# A nanobody on the helical face of an acylphosphatase

The surface this nanobody covered was formed by two helices and their adjoining loops on an acylphosphatase from Betaproteobacteria. It offered leucine and proline side chains flanked by polar and charged ones. All structures and binding outcomes here came from computer prediction, not measurement.

Target sequence: MSEAVRVLITGRVQGVGFRDAALRQACRLGVVGWVRNLVSGQVEAHIQGDNPLVMQMVDWCRQGPPGARVDELVTRPVEIESLSGFSRLPTA

Starting nanobody: QVQLVESGGGLVQAGGSLRLSCAASGSTSGIDYWGWYRQAPGKQRELVAAILSNGRAGYADSVKGRFTLSRDNAKNTVYLQMNSLKPEDTAVYYCNVKMDEQYWGQGTQVTVSS

Computed backbone of the complex, before any changes:
């Protein structure tokens, strides 16, 4: 069953290649969604797909790429969106 | 290219166990994950378990605690151990691998009678 989660990531997560690494990992897992920086310094993502794979993507986000330090990760369920891939969005 | 062959399906009484196997041949380097999907008549195909290249396995809520996915790298084979089977587990079970795209086996029927 497909599901979607919104993820908010706090820490040293910008300027460390987080978004590009997330894009590559999402591609490996076959999940769809998006990732963006926030002006607050956080990273936000929408992750959508089969539940076991969404959870594995969230688990990856808890570590992030080399150079990242994830201090906090908060998730919330959201509605499924009509999406076909995983993309980087502009900073918000 | 990857070819996948499932085996181990069959008829079993509720509460019973089955072990499904999926053997891969061909070019198996670069597998992102191995998965088991199932599809019951009239329902959408659902991912029940996946095991990543780093060995982490994840499960659908409906099978957590009952199904275990494991991998034998030497044999290029994954196993789905299915315990405490219920009639609602009845489906065709498909092995897949995710690489540049997804590759699928032919499916093996699992039937759980009450």
């Amino acid at each position: 069953m497909s599901e979607a989660v919104r993820v908010l990531i706090t820490g040293r997560v910008q300027g460390v290649g987080f978004r590009d690494a997330a894009l590559r990992q999402a591609c490996r897992l076959g999940v769809v969604g998006w990732v963006r920086n926030l002006v607050s310094g956080q990273v936000e993502a929408h992750i959508q797909g089969d539940n076991p794979l969404v959870m594995q993507m969230v688990d990856w986000c808890r570590q992030g790429p080399p150079g990242a330090r994830v201090d906090e990760l908060v998730t919330r369920p959201v509605e499924i969106e009509s999406l076909s891939g995983f993309s980087r969005l502009p900073t918000a | 290219q990857v070819q996948l062959v499932e085996s181990g399906g069959g008829l079993v009484q509720a509460g019973g166990s089955l072990r499904l196997s999926c053997a891969a041949s061909g070019s198996t380097s670069g597998i992102d994950y191995w998965g088991w999907y199932r599809q019951a008549p009239g329902k959408q195909r659902e991912l029940v378990a996946a095991i990543l290249s780093n060995g982490r396995a994840g499960y659908a809520d409906s099978v957590k605690g009952r199904f275990t996915l494991s991998r034998d790298n030497a044999k290029n084979t994954v196993y789905l151990q299915m315990n405490s089977l219920k009639p609602e587990d009845t489906a065709v079970y498909y092995c897949n691998v995710k690489m540049d795209e997804q590759y699928w086996g032919q499916g093996t029927q699992v039937t759980v009678s009450s």

Residues are numbered sequentially along each chain, not by an antibody scheme. Each design added mutations to the incumbent, the best nanobody so far.

## The binding loops and the helical face

The first design changed G to Y at position 58 and Y to P at position 59, in CDR2. G58 had grazed target P52 and Q56, and Y59 target N51 and P52. Of the two nanobodies, the incumbent was predicted to bind far better. The variant found no reliable pose; added bulk or proline's backbone constraint may have been responsible.

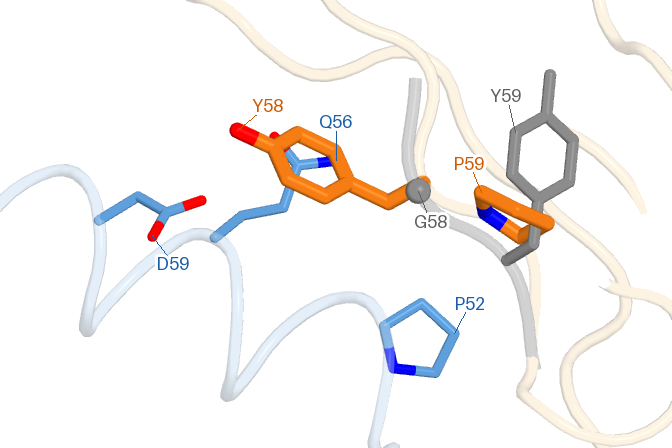
G to Y at 58 and Y to P at 59, overlaid on the earlier pose near target P52, Q56 and D59, with old side chains gray, new ones orange and target residues blue. Dashes in these pictures mark polar contacts in a single prediction; the description keeps to bonds found in a majority of the models.

Next came T to I at position 28 in CDR1 and Q to R at position 102 in CDR3, neither of which had steadily touched the target. With these in place, predicted engagement was worse. The pose became uncertain, which the contacts did not explain.

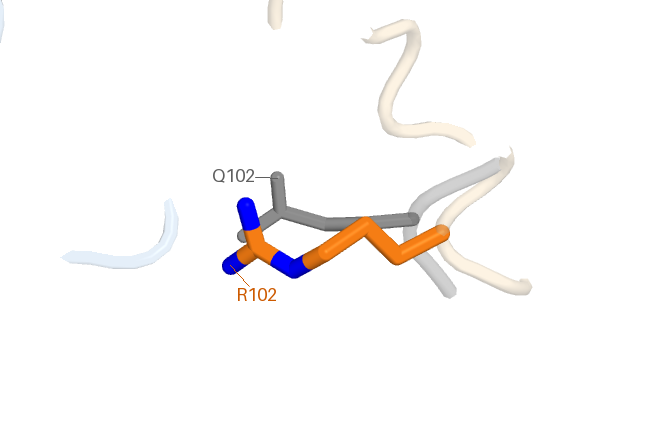
Q to R at 102, overlaid on the earlier pose, with no target residue close enough to draw.

Y to D at position 33 replaced a CDR1 ring that rested against target L29 and L53. Under this mutation, the modelled interaction was strongly disfavoured. No dependable pose emerged, probably because a small, charged carboxylate is a poor cover for leucines.

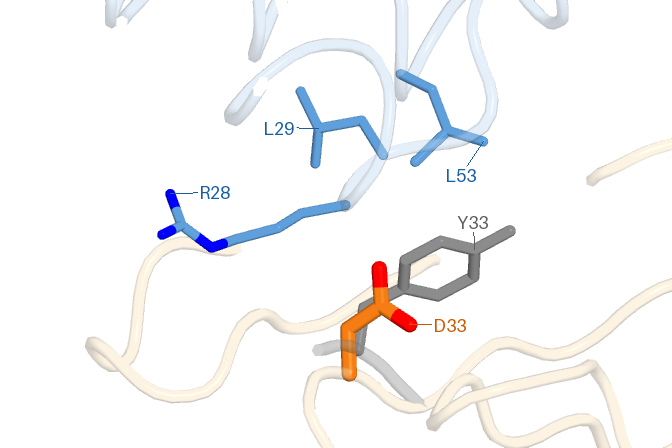
Y to D at 33, overlaid on the earlier pose near target R28, L29 and L53.

Another design paired L to T at position 52 with K to R at position 98. L52 had lain against target L29 and Q56, while K98 hydrogen-bonded to the backbone of target C27. Predicted binding moved sharply downward. Docking was uncertain, and either lost nonpolar reach or arginine's bulkier tip could have been the cause.

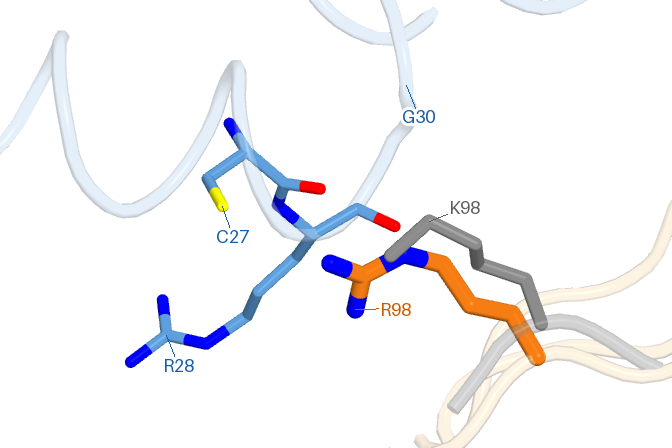
K to R at 98, overlaid on the earlier pose near target C27, R28 and G30.

Y to R at position 33 came with Y to L at position 59, replacing the ring on the target leucines and the ring skimming target N51 and P52. Versus the incumbent, this was probably a much weaker binder. It had no trustworthy pose, consistent with charge being unwelcome at 33, although the second mutation confounded that reading.

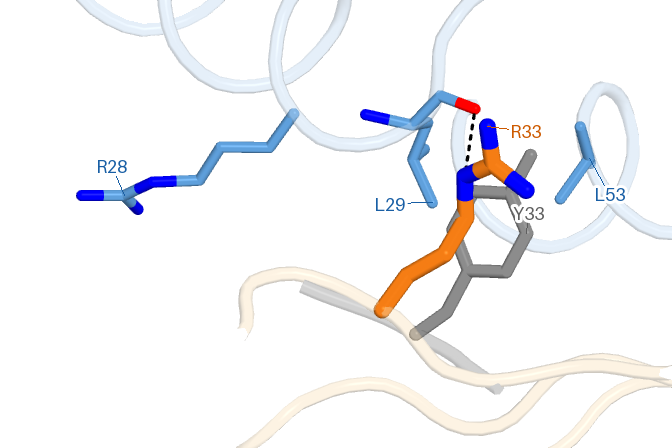
Y to R at 33, with target R28, L29 and L53.

Y to V at position 59 then altered that lightly touching tyrosine alone. Predicted affinity was lowered. The pose was unresolved, and such faint contacts hardly explained the loss; valine may have suited the local backbone less well.

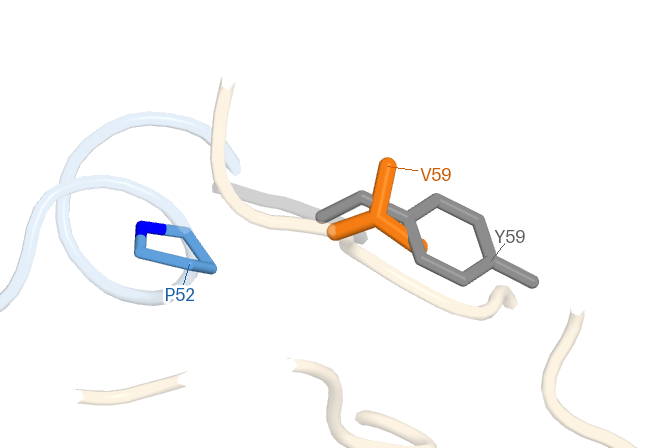
Y to V at 59, overlaid on the earlier pose near target P52.

## Around the target's leucines and D59

A to V at position 50 accompanied Q to K at position 102. A50, in CDR2, had only brushed target L53 and Q56, and Q102 had no steady partner. Here the better predicted binder was the variant, which became the incumbent. V50 settled against target L53 and the backbone of binder A57 hydrogen-bonded to target Q56, while binder K98 lost its bond to target C27. K102 made no steady contact. Valine plausibly filled a nonpolar gap, but neither mutation was tested alone.

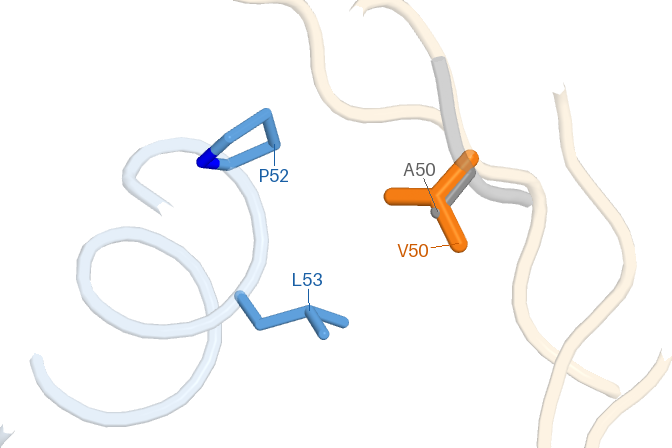
A to V at 50, with target P52 and L53.

The next pair was D to L at position 32 and R to K at position 56. D32 had leaned on target R28, and R56 formed a salt bridge with target D59. With both in place, the target was engaged less well in the model. K56 kept the bridge, but L32 met target L53 in a shifted pose. Binder Y33 left target L29 for D50 and P52, and binder L47 lost target D50 and L53. Removing the acid beside R28 may have let the nanobody slide.

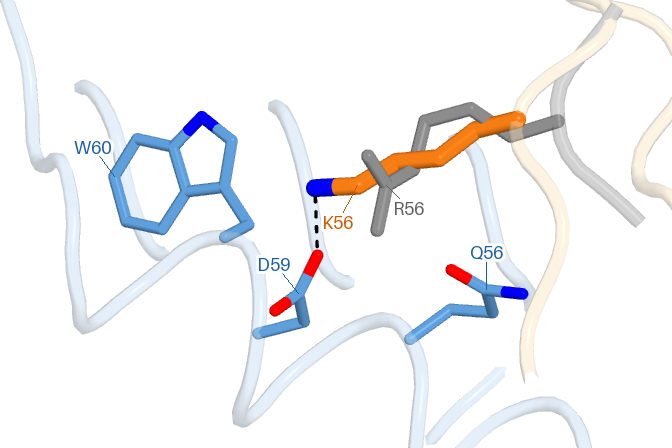
R to K at 56, with target Q56, D59 and W60.

W to Y at position 34 changed a CDR1 residue with no steady target contact. Under this mutation the predicted interaction was favoured, and it was carried forward. Y34 had no steady contact either, yet binder V50 gained target P52 and binder K98 recovered its bond to target C27. The effect was presumably indirect, through the seating of neighbouring residues.

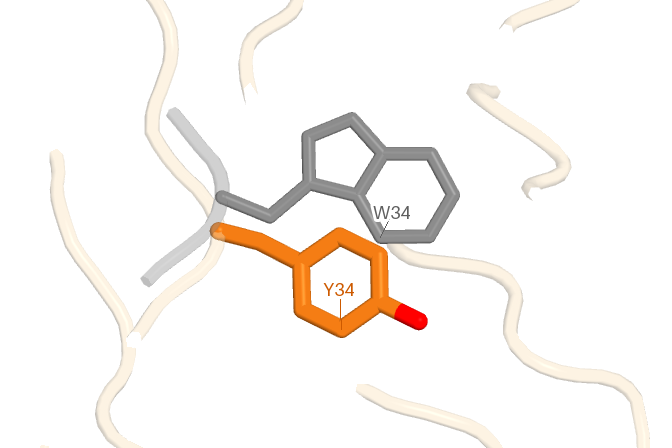
W to Y at 34, with no target residue close enough to draw.

Y then replaced R at position 56, the salt-bridge partner of target D59. The direction of predicted binding was steeply downward. Y56 lay against target M55, Q56 and D59, hydrogen-bonding to D59 and the M55 backbone. However, the pose shifted: binder D32 lost target R28, binder Y33 again left target L29, and binder Y37 lost its hydrogen bond to target D50. The local gains apparently cost more elsewhere.

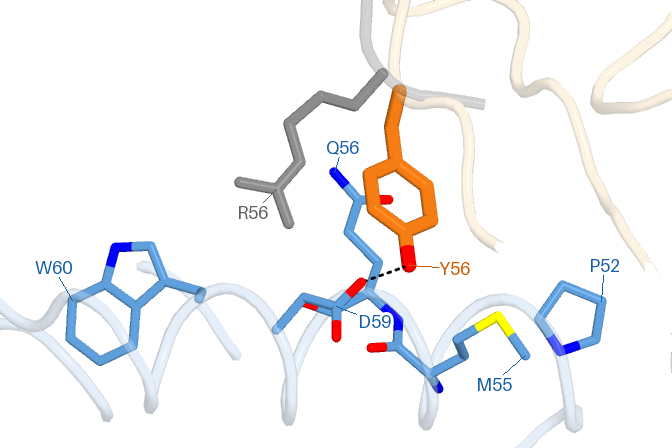
R to Y at 56, with target P52, M55, Q56, D59 and W60.

Y to T at position 33 and R to W at position 56 together removed the ring on the target leucines and the bridge to target D59. Against the incumbent, the variant was expected to be far weaker. No convincing pose remained; threonine was probably too small to cover the leucines, and tryptophan could not supply arginine's charge.

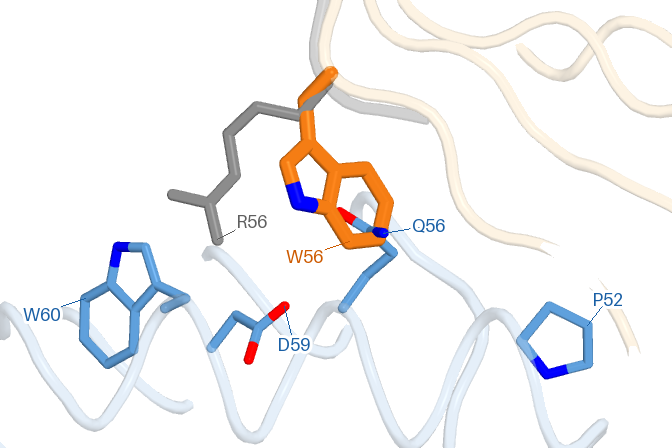
R to W at 56, overlaid on the earlier pose near target P52, Q56, D59 and W60.

## CDR1 and the CDR2 edge

Y to W at position 33 was combined with Y to S at position 59. Y33 still covered target L29 and L53, and Y59 skimmed target N51 and P52. Predicted affinity was raised, making this the incumbent. W33 kept both leucines and added a hydrogen bond to the L29 backbone, while S59 only grazed target N51, P52 and M55. Binder A60 now met target P52, and the backbone of binder D61 hydrogen-bonded to target N51. Indole offers both a broad nonpolar face and an NH donor, and serine may have let the framework approach, but their shares could not be separated.

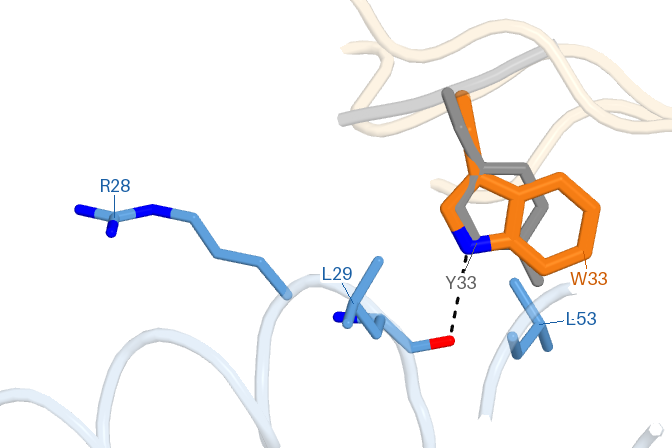
Y to W at 33, with target R28, L29 and L53.

R to M at position 56 came with G to D at position 58. By now R56 only brushed target Q56 and D59, and G58 brushed Q56. The incumbent was by far the better predicted binder. The variant lacked a reliable pose, perhaps because removing a positive charge and adding a negative one near target D59 was unfavourable.

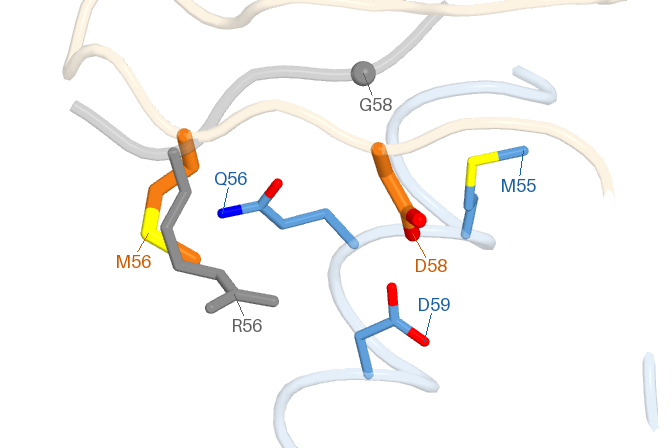
G to D at 58 and R to M at 56, with target M55, Q56 and D59.

L to K at position 52 replaced the leucine lying against target L29 and Q56. With lysine in place, modelled engagement was far worse. The pose could not be established, suggesting that this site needed nonpolar packing, which would also fit the earlier threonine.

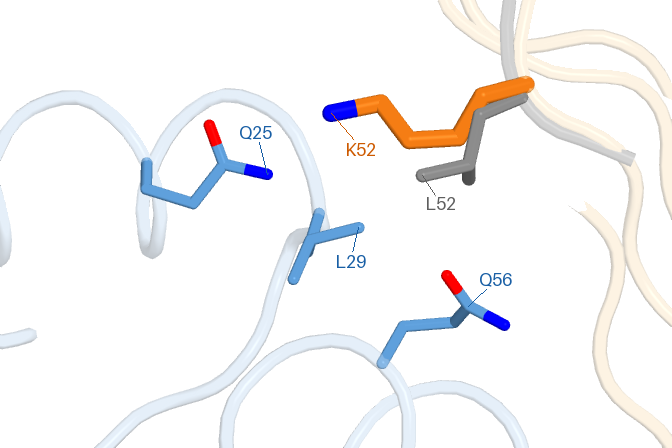
L to K at 52, overlaid on the earlier pose near target Q25, L29 and Q56.

D to Q at position 32 and S to A at position 59 changed the contact with target R28 and the serine grazing target N51, P52 and M55. The computed interaction was heavily disfavoured. Q32 had no steady partner, and A59 only brushed M55. Losing the acid near R28 was a plausible cause, though it was not isolated.

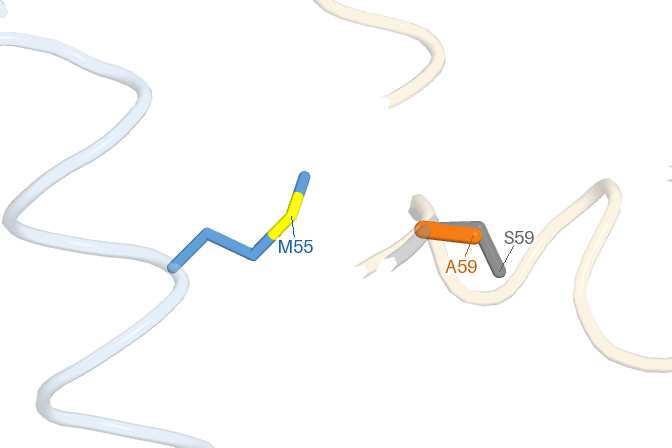
S to A at 59 near target M55, with the old binder overlaid on the new pose.

R to L at position 56 altered only the arginine lightly touching target Q56 and D59. This variant was probably a much weaker binder than the incumbent. It gave no dependable pose, so arginine may have mattered through longer-range attraction to D59 despite little direct contact.

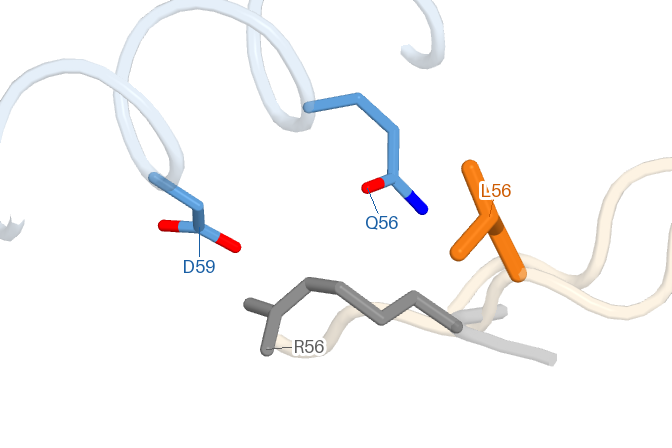
R to L at 56, with target Q56 and D59.

## The whole interface

The best design carried W33, Y34, V50, S59 and K102. It had a confidently modelled interface and was predicted to bind far better than the starting nanobody.

Final nanobody: QVQLVESGGGLVQAGGSLRLSCAASGSTSGIDWYGWYRQAPGKQRELVAVILSNGRAGSADSVKGRFTLSRDNAKNTVYLQMNSLKPEDTAVYYCNVKMDEKYWGQGTQVTVSS

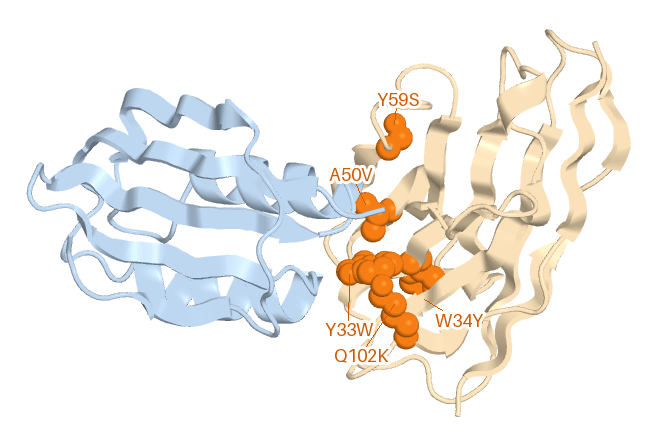
The final complex, with the target pale blue, the binder pale orange and side chains that differ from the start as orange spheres.

The predictions favoured nonpolar cover over target L29, P52 and L53: a large aromatic at binder position 33, leucines at 47 and 52, valine at 50 and alanine at 60. Behind this cover, tyrosine was preferred to tryptophan at 34.

Polar partners ringed that centre. Binder D32 met target R28, K98 bonded to the target C27 backbone, and the D61 backbone bonded to target N51. Target D50 took a hydrogen bond from binder Y37 and, in the final model, a salt bridge from K102. Every design replacing binder D32, R56 or G58 fared worse, although only R56 was changed alone.

The predictions argued against small or charged residues at 33, polar ones at 52, valine at 59, and uncharged replacements at 56, even one that added contacts of its own.